# Fitting a minibinder to a Sulfitobacter DUF995 protein

The binder covers a patch where a short helical stretch of the target lies beside several strands and their loops, mixing nonpolar side chains with polar and charged ones. The target is a DUF995 domain-containing protein from an unclassified Sulfitobacter, possibly just one domain of it.

Target sequence: MSSDFTATNGPCGPTAPTSRARRVASILAVCLAISACESTTDQTPILADTMKPAPETLLRMFANRTEGWNRGSGSYYGADGTWRAVNTTEQSLGLGRWYVTTQSKLCTESIWRWRQDFGTETGEKTTSCRYFRKDADGQLWSTSESADGPWYPFNKDRLSRGNQISSEFTRLARYLEIAKTP

Starting binder, 91 residues: MSKEEILKEIDEKIQEAIEELKEISEEDIEKRFKVARKLLESFTEEQKEVLKEFLEREDAKAYEIGGGLELELDKEENDVEFILKYKLKEE

Structure prediction before any mutation:
């Protein structure tokens, strides 16, 4: 019983399953229809007249800055391309590099380390990117995971000059028995 | 045109861009990114498809091509892009 599919209130698909039809048309059609409904969130419509910002603008904006996430947590973007991060809630740290592409993406390539019951774990290297757009008023918008959105206004006030996580990074590195890195 | 001939054309465009980058200060990131964007825009769709195939075969890591440029496949967008190495002065 998928009562969500009672044909009235938002029947988003068939109520009698057929595996073959469901395999081909219904999965793609249902995803597109559902996505259309959910993709009308307020983060998407303002980008119709946007353009990609110059990549060098992104470089200058982030270089030698710390981006705060929450109290005590954040990431540092070194002017030389180094990247460091701390998550004080999870007691974890990130190490890697950051860069900007000709498609106006800002990316980090990093590993994370954290404490588990039997010692320090190291995650696999991952790359995470944000896409940027600039609207007609000059406001920057960013999204993660996909160039399709959702898009959020980028808050420059979360960028602080210098390495504001240096002390906490050093503390976590010792807590995790990671050799000190410059 | 054969795949080898297409790759040769791509390489010629890349080498021209690398020579251009040699004439531009590493601190002038605006001009350097302009060269990289111009190079990217110069590729035909056929050339881009050959590049994507090459980059997938090279295990999709960023491929250093010189002049401070790395070539990368953006798997999310299914497109090629450049990464430019930089050294900014702190202001």
């Amino acid at each position: 019983m998928s009562s969500d599919f009672t044909a009235t209130n938002g029947p988003c698909g068939p109520t009698a399953p057929t595996s073959r039809a469901r395999r081909v048309a219904s999965i793609l059609a249902v995803c597109l229809a559902i996505s259309a409904c959910e993709s009308t969130t307020d983060q998407t419509p303002i980008l119709a007249d946007t353009m990609k910002p110059a990549p060098e603008t992104l470089l200058r904006m982030f270089a030698n800055r710390t981006e705060g996430w929450n109290r005590g947590s954040g990431s540092y973007y070194g002017a030389d391309g180094t990247w460091r991060a701390v998550n004080t809630t999870e007691q974890s740290l990130g190490l890697g590099r950051w860069y900007v592409t000709t498609q106006s993406k800002l990316c980090t390539e990093s590993i994370w380390r954290w404490r588990q019951d039997f010692g320090t774990e190291t995650g696999e290297k991952t790359t995470s990117c944000r896409y940027f757009r600039k609207d007609a008023d000059g406001q920057l918008w960013s999204t993660s995971e996909s160039a399709d959105g959702p898009w959020y206004p980028f808050n420059k006030d979360r960028l602080s000059r210098g390495n504001q996580i240096s002390s906490e990074f050093t503390r976590l590195a010792r807590y995790l028995e990671i050799a000190k890195t410059p | 045109m054969s795949k080898e001939e297409i790759l040769k054309e791509i390489d010629e465009k890349i080498q021209e861009a690398i020579e251009e980058l040699k004439e531009i200060s590493e601190e002038d990131i605006e001009k350097r990114f302009k060269v990289a964007r111009k190079l990217l825009e110069s590729f035909t769709e056929e050339q881009k498809e050959v590049l994507k195939e090459f980059l997938e075969r090279e295990d999709a890591k960023a491929y250093e091509i010189g002049g401070g440029l790395e070539l990368e496949l953006d798997k999310e967008e299914n497109d090629v892009e450049f990464i430019l190495k930089y050294k900014l002065k702190e202001e």

Every structure and outcome here is computed, with no experiment behind it. Each step mutates the current lead, the best design so far. Mutated residues always belong to the binder, and the partners they contact belong to the target.

## Step 1: glutamate 70 to aspartate, aspartate 74 to glutamate

Problem: On the binder's second strand, Glu70 forms a salt bridge with Arg97, while Asp74 pairs with Lys105 and hydrogen-bonds to Tyr131. Would exchanging these acids disrupt binding?

Solution: Yes, predicted binding suffers badly, and no reliable pose emerges. Both charges survive, so side-chain length probably matters at one or both sites.

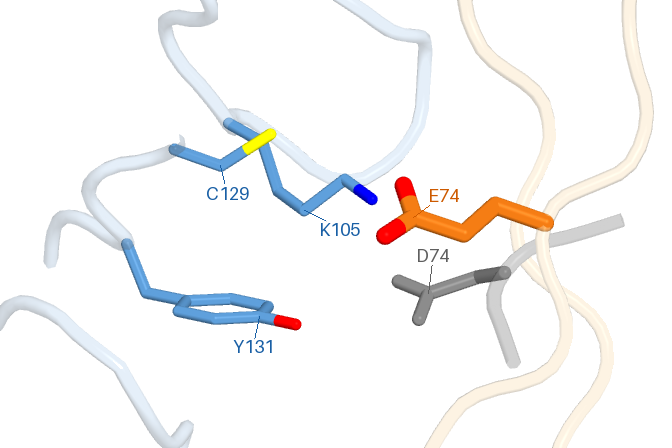
Aspartate 74 to glutamate, overlaid on the earlier pose near target Lys105 and Tyr131, with the old side chain gray, the new orange and target residues blue. Throughout, dashed lines are the polar contacts of just the one model drawn; the discussion ignores those that don't recur across predictions.

## Step 2: glutamate 30 to arginine, glutamate 76 to tyrosine

Problem: Glu30, in the second helix, lies against Glu56 and pairs with Arg60. Loop residue Glu76 grazes Tyr131 and Glu145. Does this variant bind less well than the current lead?

Solution: Yes, less well in the prediction. Tyr76 rests on Tyr131, but Arg30 only brushes Glu56. Replacing the acidic partner of target Arg60 with a positive charge is a plausible cost.

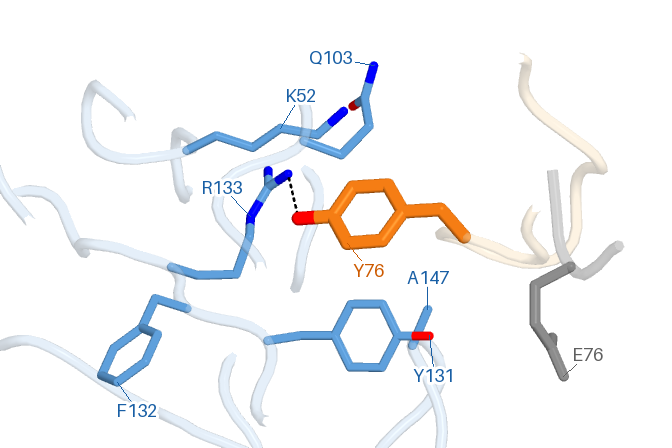
Glutamate 76 to tyrosine near target Tyr131 and Arg133, with the old binder overlaid on the new pose.

## Step 3: glutamate 72 to serine, aspartate 74 to glutamate

Problem: Strand residue Glu72 skims Tyr99, and Asp74 holds Lys105 and Tyr131. True or false: these mutations would favor binding.

Solution: False; they are predicted to disfavor it strongly. The binder shifts, Ser72 finds no lasting partner, and Glu74 hardly reaches Lys105. This second setback involving Glu74 suggests that the shorter acid fits better, though neither step isolates it.

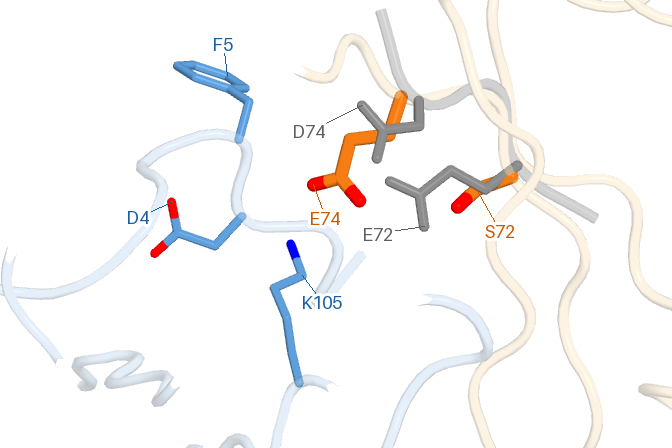
Glutamate 72 to serine and aspartate 74 to glutamate, with target Asp4, Phe5 and Lys105 and the old binder overlaid on the new pose.

## Step 4: glutamate 30 to leucine, leucine 40 to phenylalanine

Problem: Glu30 pairs with Arg60, and Leu40, farther along the helix, lightly touches Thr102 and Gln103. Would these mutations disrupt binding?

Solution: Yes, modelled binding weakens. Leu30 sits against Leu59 and Arg60, and Phe40 against Thr102. The added packing apparently cannot replace the salt bridge.

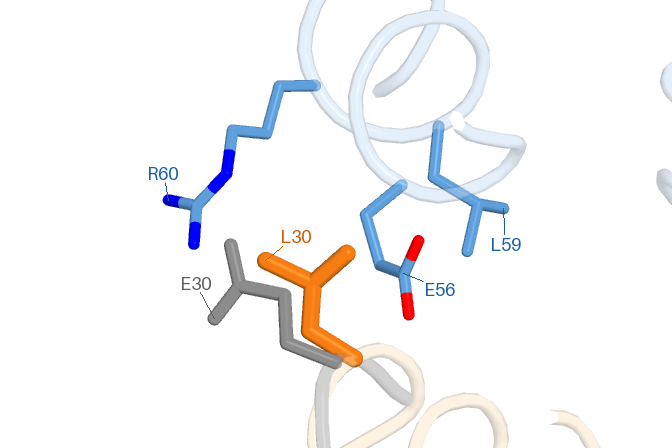
Glutamate 30 to leucine near target Glu56, Leu59 and Arg60, with the old binder overlaid on the new pose.

## Step 5: glutamate 81 to leucine, phenylalanine 82 to glycine

Problem: On the third strand, Glu81 hydrogen-bonds to Thr101, touches Gln103 and pairs with Lys105. The backbone of Phe82 bonds to Thr102. Does this variant bind less well?

Solution: Yes, far less well by prediction, with no dependable pose. Leucine's side chain cannot hydrogen-bond, and flexible glycine may loosen the strand that meets the target's backbone.

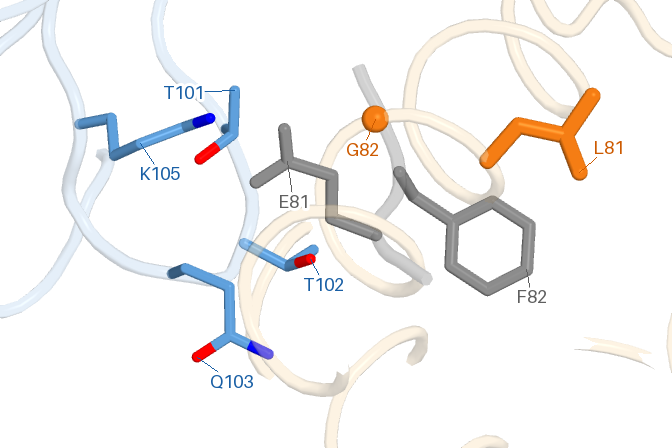
Glutamate 81 to leucine and phenylalanine 82 to glycine, overlaid on the earlier pose near target Thr101, Thr102 and Lys105.

## Step 6: arginine 37 to tryptophan, glutamate 72 to tyrosine

Problem: Helix residue Arg37 pairs with Glu56 and touches Thr102, while Glu72 skims Tyr99. True or false: two aromatic replacements would favor binding.

Solution: False; computed binding is much poorer. Trp37 retains only Thr102, and Tyr72 lies on Tyr99 and Thr101. Binder Glu30 loses its salt bridge and Asp74 its hydrogen bond, so the rings may be displacing useful neighbors.

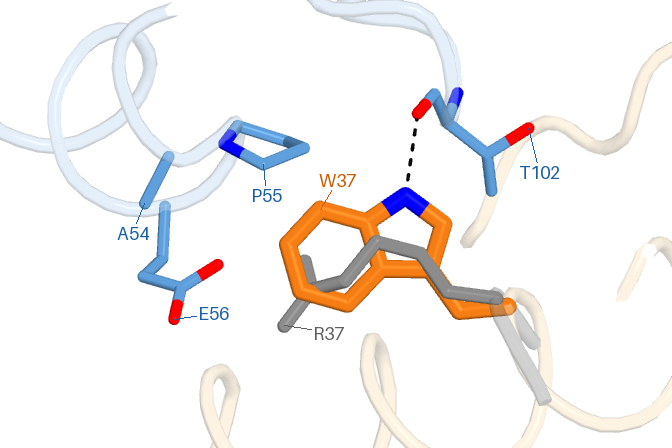
Arginine 37 to tryptophan near target Pro55, Glu56 and Thr102.

## Step 7: phenylalanine 82 to asparagine, glutamate 90 to tyrosine

Problem: Phe82 makes backbone bonds to Thr102, and Glu90, in the tail, grazes Asn64 and Ala79. Would these mutations disrupt binding?

Solution: Yes, severely in the model, which finds no convincing pose. Asparagine has the same backbone groups, so the phenylalanine ring may help position them, although Tyr90 could share the blame.

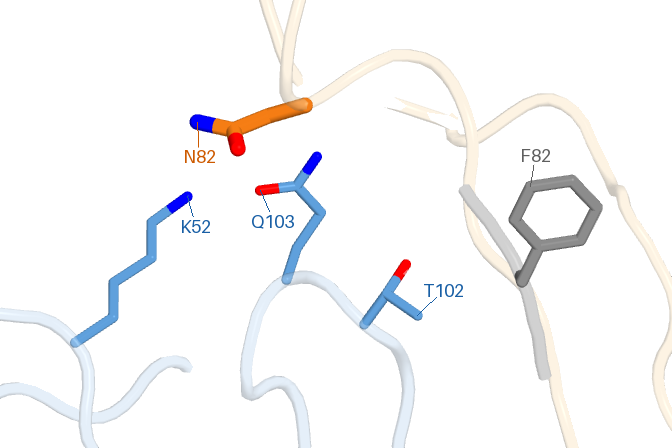
Phenylalanine 82 to asparagine, overlaid on the earlier pose near target Lys52, Thr102 and Gln103.

## Step 8: glutamate 81 to glutamine, phenylalanine 82 to valine

Problem: Glu81 engages Thr101, Gln103 and Lys105, and Phe82 bonds to Thr102. Does this variant bind less well?

Solution: Yes, weaker binding is expected. Gln81 keeps Thr101 and Gln103 but loses the salt bridge, and Val82 only brushes Thr101 and Thr102. Valine suits strands, yet the backbone bonds vanish, which again points toward the missing ring.

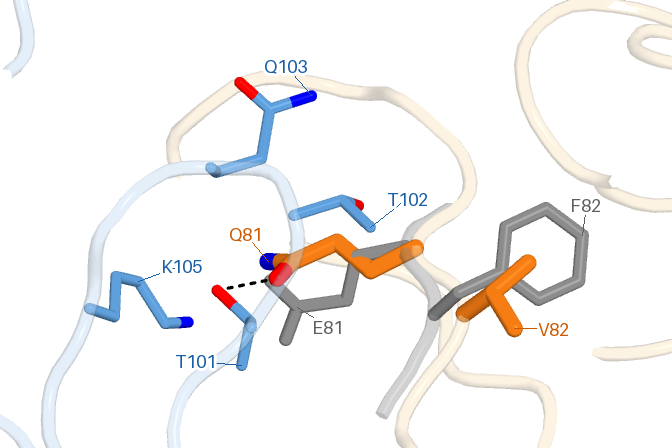
Glutamate 81 to glutamine and phenylalanine 82 to valine near target Thr101, Thr102 and Lys105.

## Step 9: phenylalanine 33 to methionine, lysine 85 to arginine

Problem: Helix residue Phe33 nestles against Pro55, Glu56, Leu59 and Thr102. Loop residue Lys85 has no regular partner. True or false: these mutations would favor binding.

Solution: True, as predicted, and both pass into the current lead. Met33 keeps those contacts and adds Val100, perhaps because its flexible chain follows the surface better. Arg85 lies on Tyr99 and pairs with Glu109. Either mutation could drive the gain.

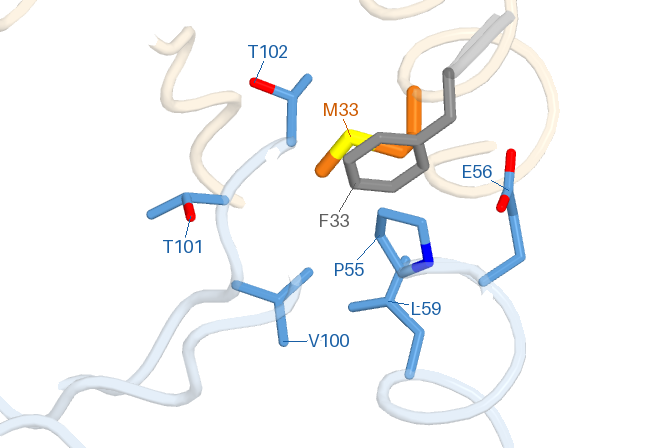
Phenylalanine 33 to methionine near target Pro55, Leu59 and Val100.

## Step 10: glutamate 30 to aspartate, glutamate 76 to isoleucine

Problem: Glu30 pairs with Arg60, and Glu76 now rests on Tyr131 and Ser146. Would these mutations disrupt binding?

Solution: Yes, predicted binding declines. Asp30 loses contact, probably being too short. Ile76 meets Tyr99 instead, and binder Asp74 and Glu77 both leave target Tyr131.

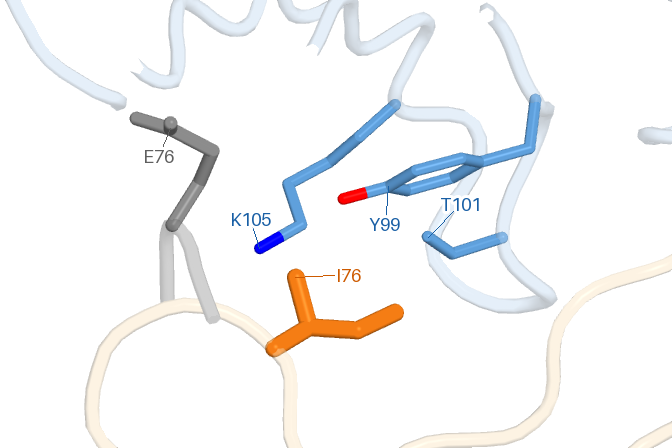
Glutamate 76 to isoleucine near target Tyr99, Thr101 and Lys105, with the old binder overlaid on the new pose.

## Step 11: methionine 33 to tryptophan, arginine 37 to phenylalanine

Problem: Met33 covers the patch around Leu59 and Val100, while Arg37 touches Pro55 and pairs with Glu56. Does this variant bind less well?

Solution: Yes, less well in the model. Trp33 gains Thr101 but loses Leu59, and Phe37 lies on Pro55 and Thr102 with no salt bridge. Two rigid rings may crowd this site.

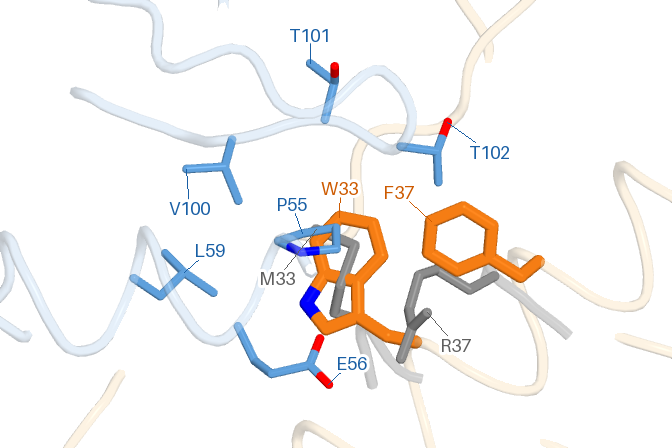
Methionine 33 to tryptophan and arginine 37 to phenylalanine near target Pro55, Glu56 and Leu59.

## Step 12: isoleucine 29 to arginine, glutamate 81 to serine

Problem: Helix residue Ile29 leans on Leu59, and Glu81 engages Thr101, Gln103 and Lys105. True or false: these mutations would favor binding.

Solution: True; predicted binding improves, and both join the current lead. Arg29 still leans on Leu59. Ser81 gives up the salt bridge but hydrogen-bonds to both Thr101 and Thr102. Its small size may let the surfaces close, since binder Asp74 and Glu77 now reach target Gln103, though Arg29 may also contribute.

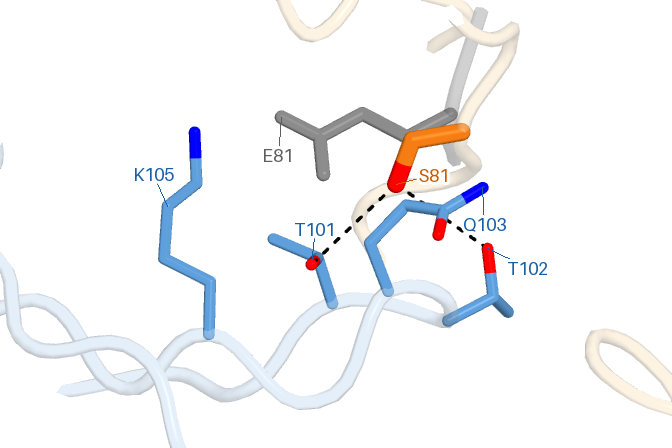
Glutamate 81 to serine near target Thr101, Thr102 and Gln103.

## Step 13: arginine 37 to valine, arginine 85 to lysine

Problem: Arg37 contacts Pro55 and Glu56, and Arg85 contacts Tyr99 and Glu109. Would these mutations disrupt binding?

Solution: No, modelled binding looks undisturbed, and the current lead stays. Lys85 preserves both contacts, while Val37 keeps only Pro55. The salt bridge to target Glu56 seems dispensable, making bulk the likelier trouble with rings at binder position 37.

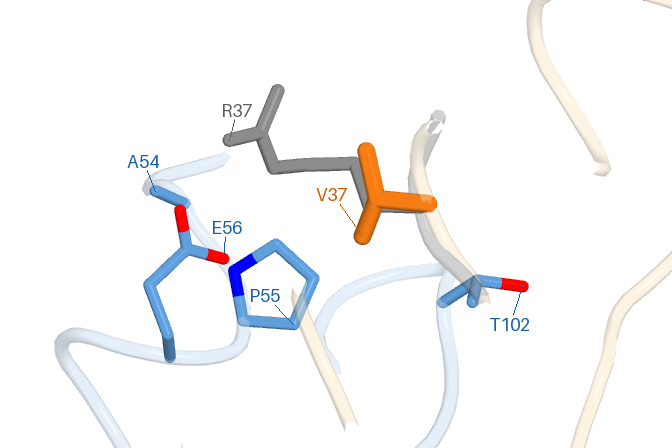
Arginine 37 to valine near target Pro55, Glu56 and Thr102.

## Step 14: leucine 88 to phenylalanine, lysine 89 to aspartate

Problem: In the tail, Leu88 has no lasting partner and Lys89 grazes Arg97. Does this variant bind less well?

Solution: No, about as well by prediction, so neither mutation is kept. Phe88 brushes Arg97 and Asp89 makes no steady contact, suggesting that these positions contribute little.

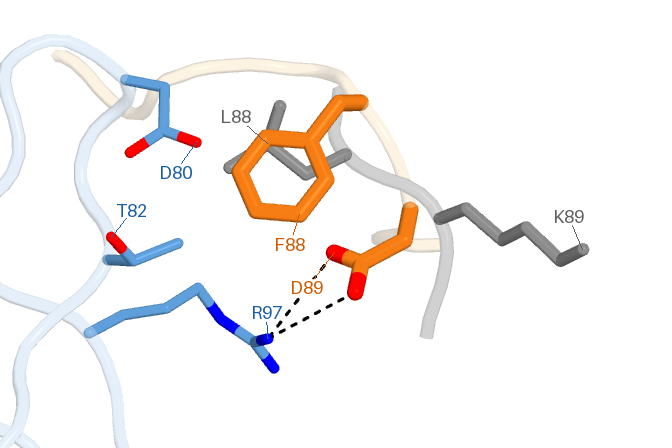
Leucine 88 to phenylalanine and lysine 89 to aspartate near target Asp80, Thr82 and Arg97.

## Step 15: methionine 33 to leucine, glutamate 76 to glutamine

Problem: Met33 touches Pro55, Glu56, Leu59, Val100 and Thr101. Glu76 lies along Tyr131, Ser146 and Ala147, hydrogen-bonding to the backbone of Ala147. True or false: these mutations would favor binding.

Solution: False; computed binding drops sharply. Leu33 retains only Glu56, and Gln76 only Tyr131. Branched leucine may lack methionine's reach, and the lost hydrogen bond could add to the cost.

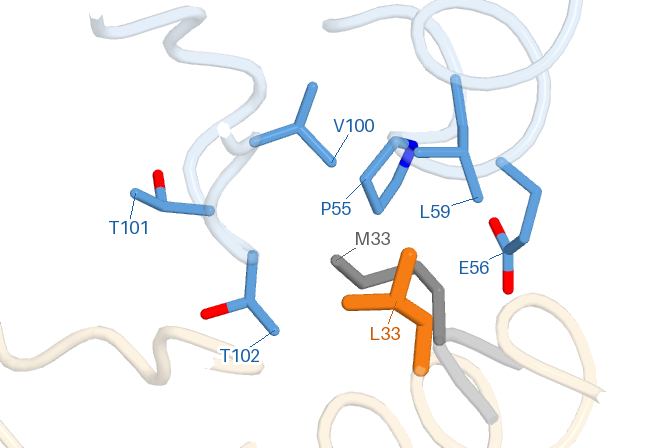
Methionine 33 to leucine near target Glu56, Leu59 and Val100.

## Step 16: methionine 33 to glutamate, phenylalanine 82 to valine

Problem: Met33 covers its largely nonpolar patch, and Phe82 both touches and bonds to Thr102. Would these mutations disrupt binding?

Solution: Yes, heavily in the prediction, with no trustworthy pose. Glu33 would put an acid beside target Glu56 and Leu59, probably compounding the loss of the ring at binder position 82.

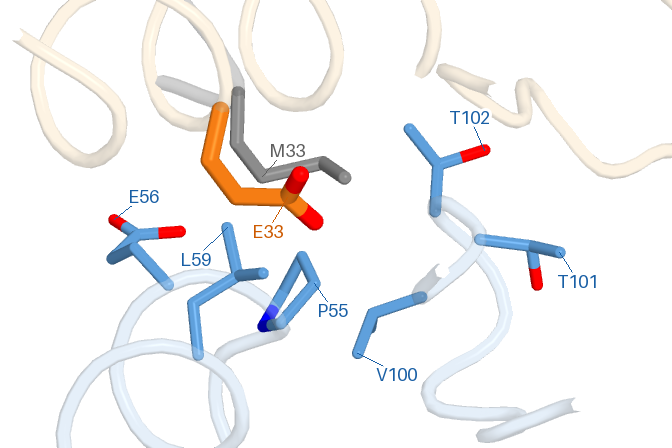
Methionine 33 to glutamate, overlaid on the earlier pose near target Glu56, Leu59 and Val100.

## What this target wants

The best design comes from step 12 and carries Arg29, Met33, Ser81 and Arg85. Its modelled interface is confident, and it is predicted to bind far better than the starting binder.

Final sequence: MSKEEILKEIDEKIQEAIEELKEISEEDREKRMKVARKLLESFTEEQKEVLKEFLEREDAKAYEIGGGLELELDKEENDVSFILRYKLKEE

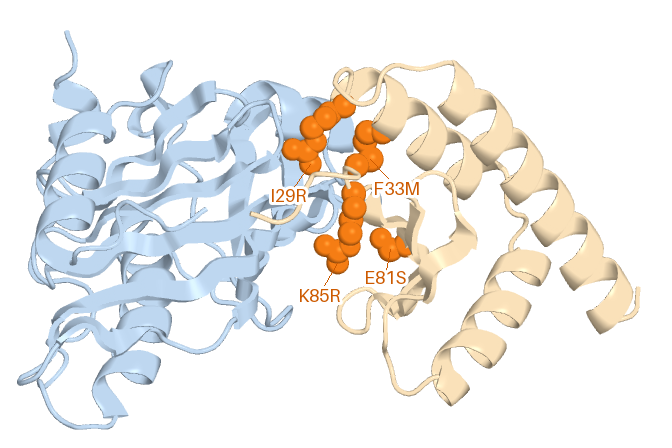
The final complex, with the target pale blue, the binder pale orange and side chains that differ from the start as orange spheres.

Mutations always come in pairs, so single-position preferences are inferences. On the binder's helix, the predictions favor flexible, nonpolar Met33 against target Pro55, Leu59 and Val100, and a long acid, Glu30, reaching target Arg60. On the third strand, they favor small, polar Ser81 and aromatic Phe82 alongside target Thr101 and Thr102.

Around this core, they favor the binder's short Asp74 at target Lys105 and Tyr131, its Glu76 near target Ala147, and a positive side chain at binder position 85 facing target Tyr99 and Glu109. Binder Glu72 and Glu77 add salt bridges to target Lys105, Lys52 and Arg133.

Binder positions 88 and 89 look tolerant, and position 37 accepts valine. The predictions argue against rings at 37, tryptophan, leucine or glutamate at 33, replacing Phe82, and changing the acids at 30, 74 or 76, even to close chemical relatives.